# Mutating a minibinder against HU-beta

The binder covered an arginine-rich surface of the DNA-binding protein HU-beta from Pseudomonadota, formed by several strands, a proline-bearing loop and the edge of a helix.

Target sequence: MTTKAELVIEIAAHSGESKATVERVLASFVDAVTKSVARGDEAGLPGLGAFSRSLRDGRTGRNPRTGEQVEIAPRWTPRFRAAKALRDAMPAPTKAKSK

Starting 94-residue minibinder: SREERLRREAVKELEAALARIEKRLPEFEAEIKASKEKGDFARVLRAVQAFEEAEFNVRERYKEHLPKDHPIVLKVEARLKDLLNMMDDIKLAQ

Predicted structure:
Amino acid sequence: MTTKAELVIEIAAHSGESKATVERVLASFVDAVTKSVARGDEAGLPGLGAFSRSLRDGRTGRNPRTGEQVEIAPRWTPRFRAAKALRDAMPAPTKAKSK
Amino acid sequence: SREERLRREAVKELEAALARIEKRLPEFEAEIKASKEKGDFARVLRAVQAFEEAEFNVRERYKEHLPKDHPIVLKVEARLKDLLNMMDDIKLAQ
């Protein structure tokens, strides 16, 4: 997995900005996206994609171990939709046998 | 037509996603019932999440071309609902 620290190094090198500046900008981006999605807006960048939220309805759940019924409240689930540019950048997968 | 081609592409992508998750169903049932092997359970959870994201992304990409009442859409939605409900129920047992 490429980590935040690795991204900061790469972006700082590419942009010419300090690592401290890049880190602050990335943190602000995460915060801005989180706030936008939490209020029901979409947020993203051209070429990357967009984040949004979807509603997952409530229901009566059941503990499979005990059989006990429990109410599960409705909840928002964050979503990501990849931009065409990101999708097109994916290489063809190597043909692999499935199990 | 372009419209029909895009609809066929959407259908094919949903069928592929459904086939991938359905191949894993025997594993899911065994894993959920046993609940003793948390490593295999994590793989099942990741597979269900991948199916959910695939369904969401195809639906969003082709929303103007694939009617909501298309048979493959209904089938995928039903399977996803069952799998997500199973995931929720497993968490109640934890």
């Amino acid at each position: 997995m490429t980590t935040k620290a690795e991204l900061v190094i790469e972006i700082a090198a590419h942009s010419g900005e300090s690592k401290a500046t890049v880190e602050r900008v990335l943190a602000s981006f995460v915060d801005a996206v989180t706030k936008s999605v939490a209020r029901g807006d979409e947020a993203g960048l051209p070429g990357l994609g967009a984040f949004s939220r979807s509603l997952r309805d409530g229901r009566t759940g059941r503990n499979p171990r005990t059989g006990e019924q429990v109410e599960i409240a409705p909840r928002w689930t964050p979503r990501f939709r990849a931009a065409k540019a990101l999708r097109d950048a994916m290489p063809a997968p190597t043909k692999a046998k499935s199990k | 037509s372009r419209e029909e081609r895009l609809r066929r592409e959407a259908v094919k992508e949903l069928e592929a996603a459904l086939a991938r998750i359905e191949k894993r169903l025997p594993e899911f049932e065994a894993e959920i019932k046993a609940s003793k092997e948390k490593g295999d359970f994590a793989r099942v959870l990741r597979a269900v999440q991948a199916f959910e994201e695939a369904e969401f992304n195809v639906r969003e990409r082709y929303k103007e071309h694939l009617p909501k009442d298309h048979p493959i859409v209904l089938k995928v939605e039903a399977r996803l609902k069952d799998l997500l409900n199973m995931m929720d129920d497993i968490k109640l047992a934890q």

Binder helix 2 lay against target R79, R81 and R87, while helix 3 followed the stretch from target R56 to R75. Each trial mutated the running best binder. All structures, gains, losses and neutral results here were computed, not measured.

## Trial 1: K to S at position 23

Binder K23, in helix 1, had no lasting target contact. Serine left predicted affinity about the same and was not kept. It formed no stable contact either.

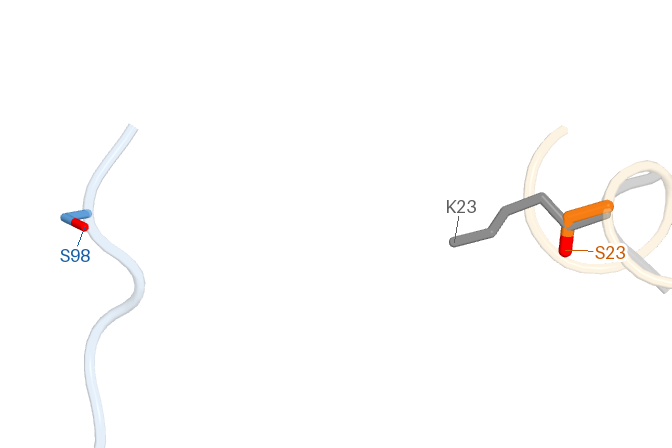
K to S at position 23 with target S98, showing the old side chain in gray, the new one in orange and the target in blue. These views use one predicted model apiece and draw its polar contacts as dashes; a bond that most other predictions lack is treated as absent in the text.

## Trial 2: N to H at position 85

Binder N85, in helix 3, rested against target R59 and hydrogen-bonded to it. With histidine, the modelled interaction was essentially unchanged, so asparagine stayed. Histidine preserved the packing and backbone hydrogen bond, suggesting that the lost side-chain bond was dispensable.

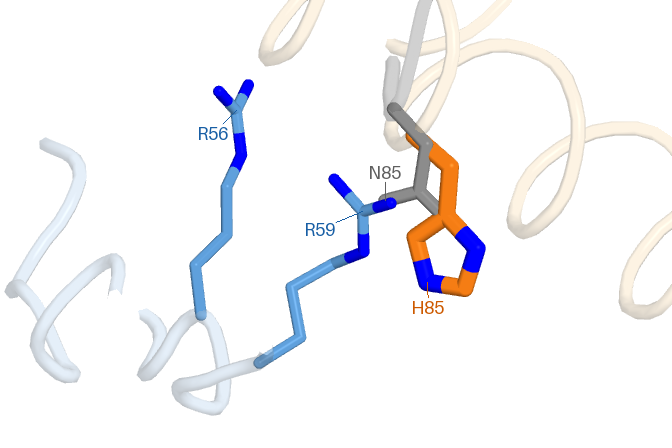
N to H at position 85, with target R56 and R59.

## Trial 3: I to L at position 90

Binder I90, in helix 3, only grazed target P64. Predicted affinity was higher with leucine, which joined the running best. Its contact was equally marginal, leaving the gain unexplained.

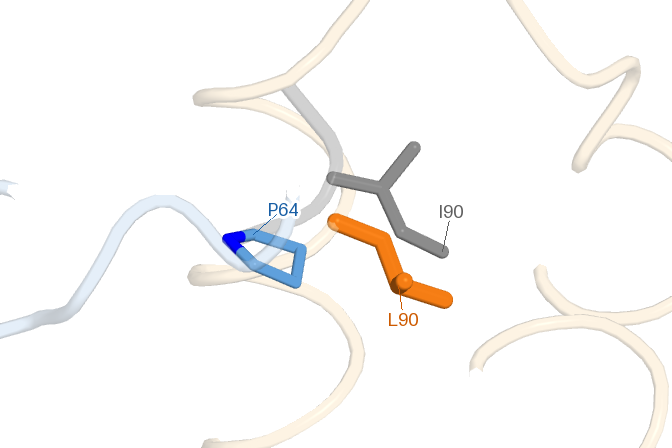
I to L at position 90, with target P64.

## Trial 4: R to Q at position 61, L to R at 84, L to M at 92, Q to K at 94

Binder R61 sat near target R87, binder L84 touched target R56, and the binder's terminal Q94 had no regular partner. Binder L92, in helix 3, nestled among target G61, R62, N63 and V70.

Together, the mutations were predicted to weaken binding greatly and were discarded. The variant could not be placed reliably on the target, and no single mutation could be blamed.

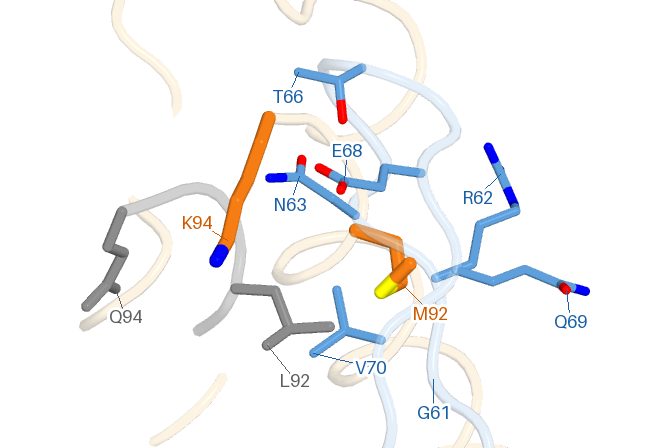
L to M at position 92 and Q to K at 94, overlaid on the earlier pose, with target residues including G61, R62, N63 and V70.

## Trial 5: L to T at position 92

Besides its packing, binder L92 made a backbone hydrogen bond to target N63. Predicted affinity was far lower with threonine, so leucine remained. No dependable binding arrangement emerged; the short, polar side chain probably could not fill leucine's space.

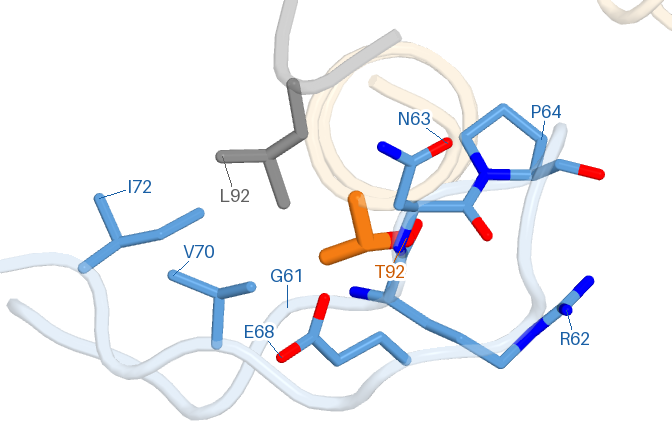
L to T at position 92, overlaid on the earlier pose, with target residues including G61, R62, N63 and V70.

## Trial 6: Q to L at position 94

Binder Q94 ended the chain without a persistent target contact. Leucine was predicted to strengthen binding and was carried forward.

Leucine found no steady partner either, but binder I32 now met target P64, and binder F41 met target P64 and R65. Binder E60 lost a salt bridge to target R81. The benefit may have been indirect, through better packing around the target's loop.

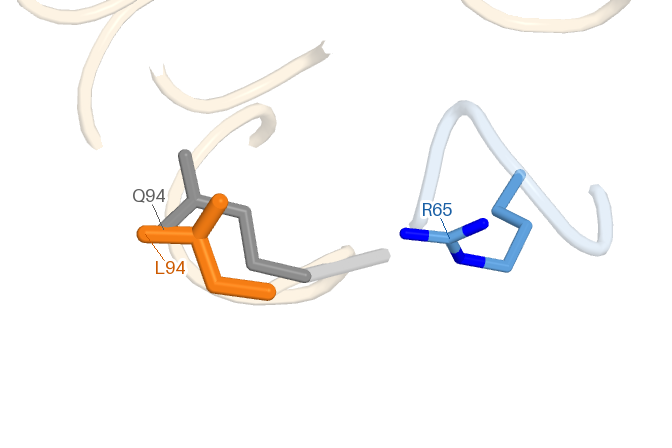
Q to L at position 94, with target R65.

## Trial 7: E to Q at position 52, N to Q at 57, D to F at 88, L to G at 90

Binder E52 formed a salt bridge with target R79, and binder N57 hydrogen-bonded to the backbone of target A82. Binder D88 paired with target R56, R59 and R75, while binder L90 brushed target P64.

The modelled interaction became much weaker, and the set was dropped. No trustworthy placement was found. Removing acids that faced arginines was a plausible cause, although glycine could also have destabilized helix 3.

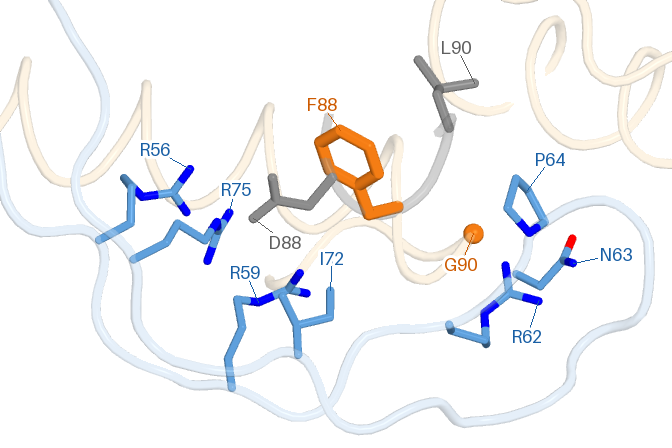
D to F at position 88 and L to G at 90, overlaid on the earlier pose, with target residues including R56, R59, P64 and R75.

## Trial 8: L to K at position 92

Binder L92 still lay between target V70 and target residues 61 to 63. Lysine was predicted to weaken binding sharply and was rejected. The binder's position became uncertain, perhaps because a concentrated positive charge suited this snug site poorly.

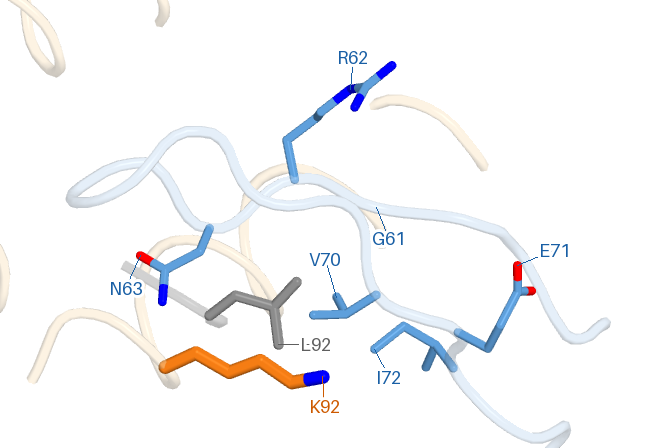
L to K at position 92, with target residues including G61, R62, N63 and V70.

## Trial 9: F to Y at position 41, N to D at 57, R to Y at 61, D to W at 88

Binder F41 touched target P64 and R65, while binder N57 and R61 met target A82 and R87, respectively. Binder D88 engaged the target's arginine cluster.

Predicted affinity was much lower, and the running best stood. Without a reliable complex, the loss of binder D88's salt bridges was only one possible explanation.

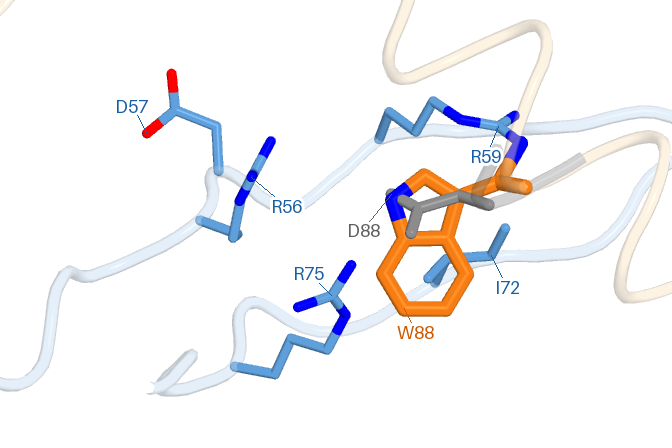
D to W at position 88, with target residues including R56, R59 and R75.

## Trial 10: L to W at position 84

Binder L84, in helix 3, leaned on target R56. The modelled interaction got weaker with tryptophan, which was not kept.

The ring still touched that arginine, but binder N85 lost its hydrogen bond to it, and binder D88 lost its salt bridge to target R59. The extra bulk probably disturbed these neighbors.

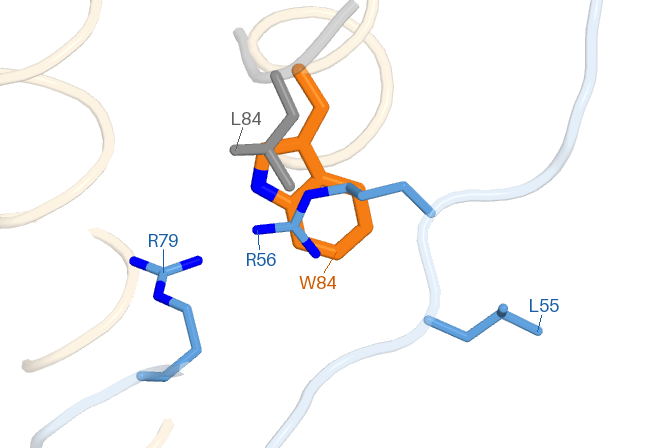
L to W at position 84, with target L55, R56 and R79.

## Trial 11: D to Y at position 88

Binder D88 formed salt bridges with target R56, R59 and R75 and touched target I72. Tyrosine gave far lower predicted affinity and was discarded.

It merely rested against target R56, and binder N57 lost its bond to target A82. A new salt bridge from binder K81 to target D57 apparently could not compensate for removing the acid from the arginine cluster.

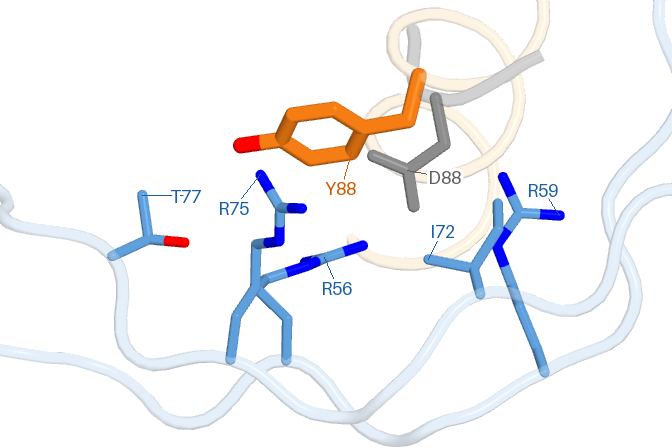
D to Y at position 88, with target residues including R56, R59, I72 and R75.

## Trial 12: L to R at position 92

Binder L92 offered an uncharged surface to target G61, R62, N63 and V70. Arginine was predicted to weaken binding, so leucine stayed.

Arginine preserved much of the packing and the backbone hydrogen bond, possibly explaining a milder loss than with lysine or threonine. However, it lost contact with target G61 and brought positive charge near target R59.

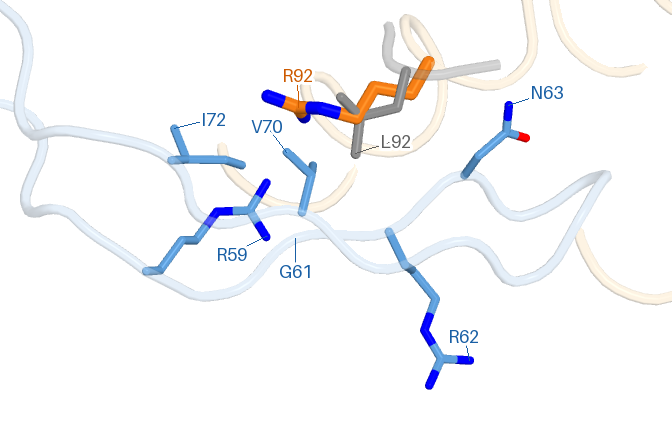
L to R at position 92, with target residues including R59, G61, N63 and V70.

## Trial 13: E to G at position 53, N to Q at 57, R to Q at 61, M to Q at 87

In binder helix 2, E53 skimmed target R79, N57 bonded to the backbone of target A82, and R61 lay against the like-charged target R87. Binder M87, in helix 3, had no consistent target contact.

Predicted affinity was higher, and all four mutations entered the running best. Binder Q57 hydrogen-bonded to the backbones of target F80 and A82, while binder Q61 touched target R87 without the charge conflict. Binder G53 and Q87 made no lasting target contacts. Longer reach and reduced repulsion probably helped, though neither was tested alone.

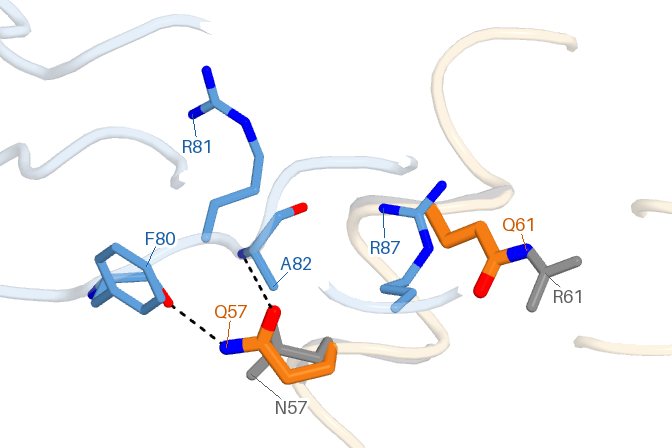
N to Q at position 57 and R to Q at 61, with target F80, R81, A82 and R87.

## Trial 14: K to V at position 36, E to Y at 60, Q to H at 61, L to W at 84

Binder K36, E60, Q61 and L84 rested against target P64, R81, R87 and R56, respectively. The modelled interaction got far weaker, and none of the mutations was kept.

Binder Y60 gained hydrogen bonds to target E42 and R81, and binder H61 to target R87. However, binder V36 scarcely reached the target's loop, and the polar contacts lost in trial 10 disappeared again. Tryptophan therefore probably contributed, though its share was unknown.

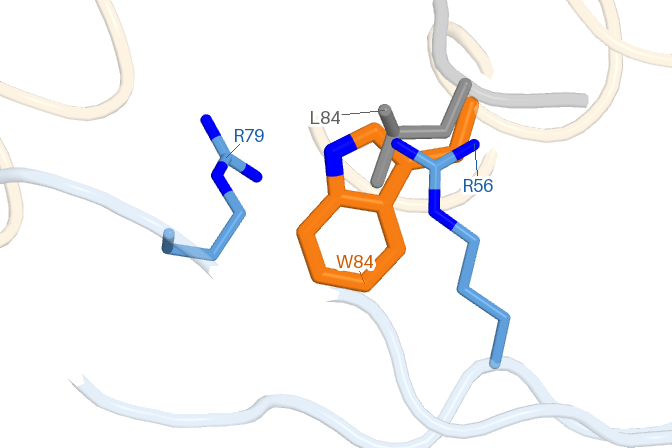
L to W at position 84, with target R56 and R79.

## Trial 15: F to Y at position 56

Binder F56, in helix 2, lay against target R79. Predicted affinity hardly moved with tyrosine, and phenylalanine was retained. Although binder D88 lost its salt bridge to target R59, the new ring preserved the packing, suggesting that either aromatic residue could serve.

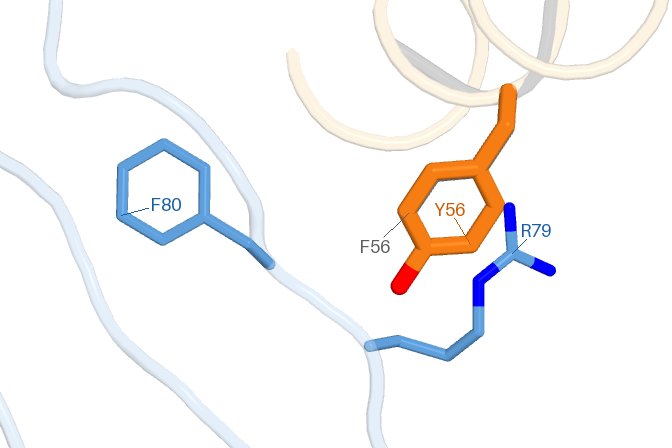
F to Y at position 56, with target R79 and F80.

## Trial 16: F to L at position 56

Leucine replaced the same binder ring beside target R79. The mutation was predicted to weaken binding greatly and was dropped. Leucine still touched that arginine, so the contacts alone did not explain the loss. An aromatic face may have supplied a cation–π attraction that leucine lacked.

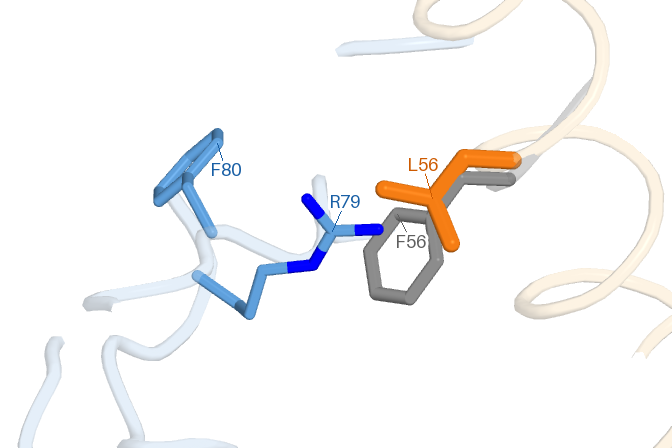
F to L at position 56, with target R79 and F80.

## Trial 17: Q to H at position 57

Binder Q57 hydrogen-bonded to the backbones of target F80 and A82. Predicted affinity was lower with histidine, so glutamine stayed. Only the bond to target F80 survived, probably because the rigid ring could not match the flexible amide's geometry.

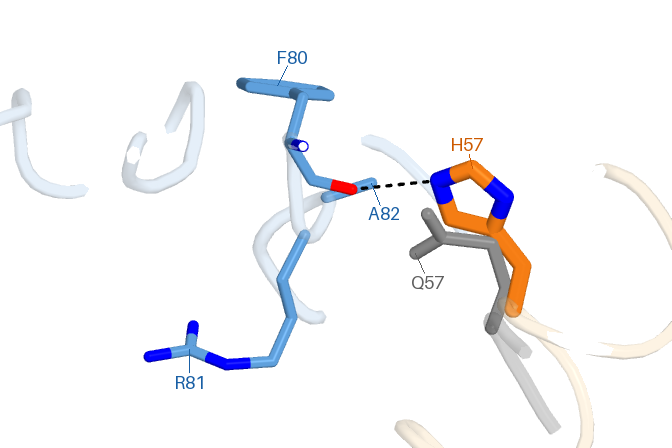
Q to H at position 57, with target F80, R81 and A82.

## The overall best design

The best design combined the mutations from trials 3, 6 and 13. Its predicted affinity was far higher than the starting design's, and its interface was modelled with confidence.

Final sequence: SREERLRREAVKELEAALARIEKRLPEFEAEIKASKEKGDFARVLRAVQAFEGAEFQVREQYKEHLPKDHPIVLKVEARLKDLLNMQDDLKLAL

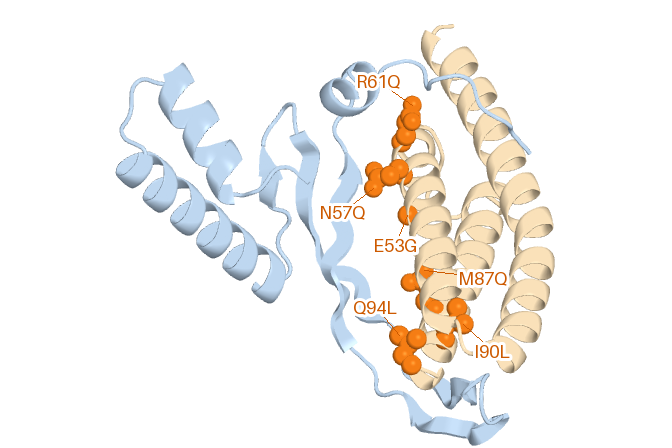
The final complex, with the target in pale blue, the binder in pale orange and side chains that differ from the start as orange spheres.

## What this target wants from a binder

On binder helix 3, the predictions favored aspartate at position 88, facing target R56, R59 and R75, and leucine at positions 84 and 92. On helix 2, they favored an aromatic ring at 56 against target R79 and glutamine at 57 to reach the target's backbone.

Other features were not tested alone: neutral binder Q61 beside target R87, acidic binder E52 and D89 paired with target arginines, and binder I32, K36 and F41 around target P64. Leucines at binder positions 90 and 94 were favored despite little direct contact.

The predictions argued against tryptophan at binder position 84, an aromatic replacement for the acid at 88, loss of the ring at 56, histidine at 57, and a short polar or positively charged side chain at 92.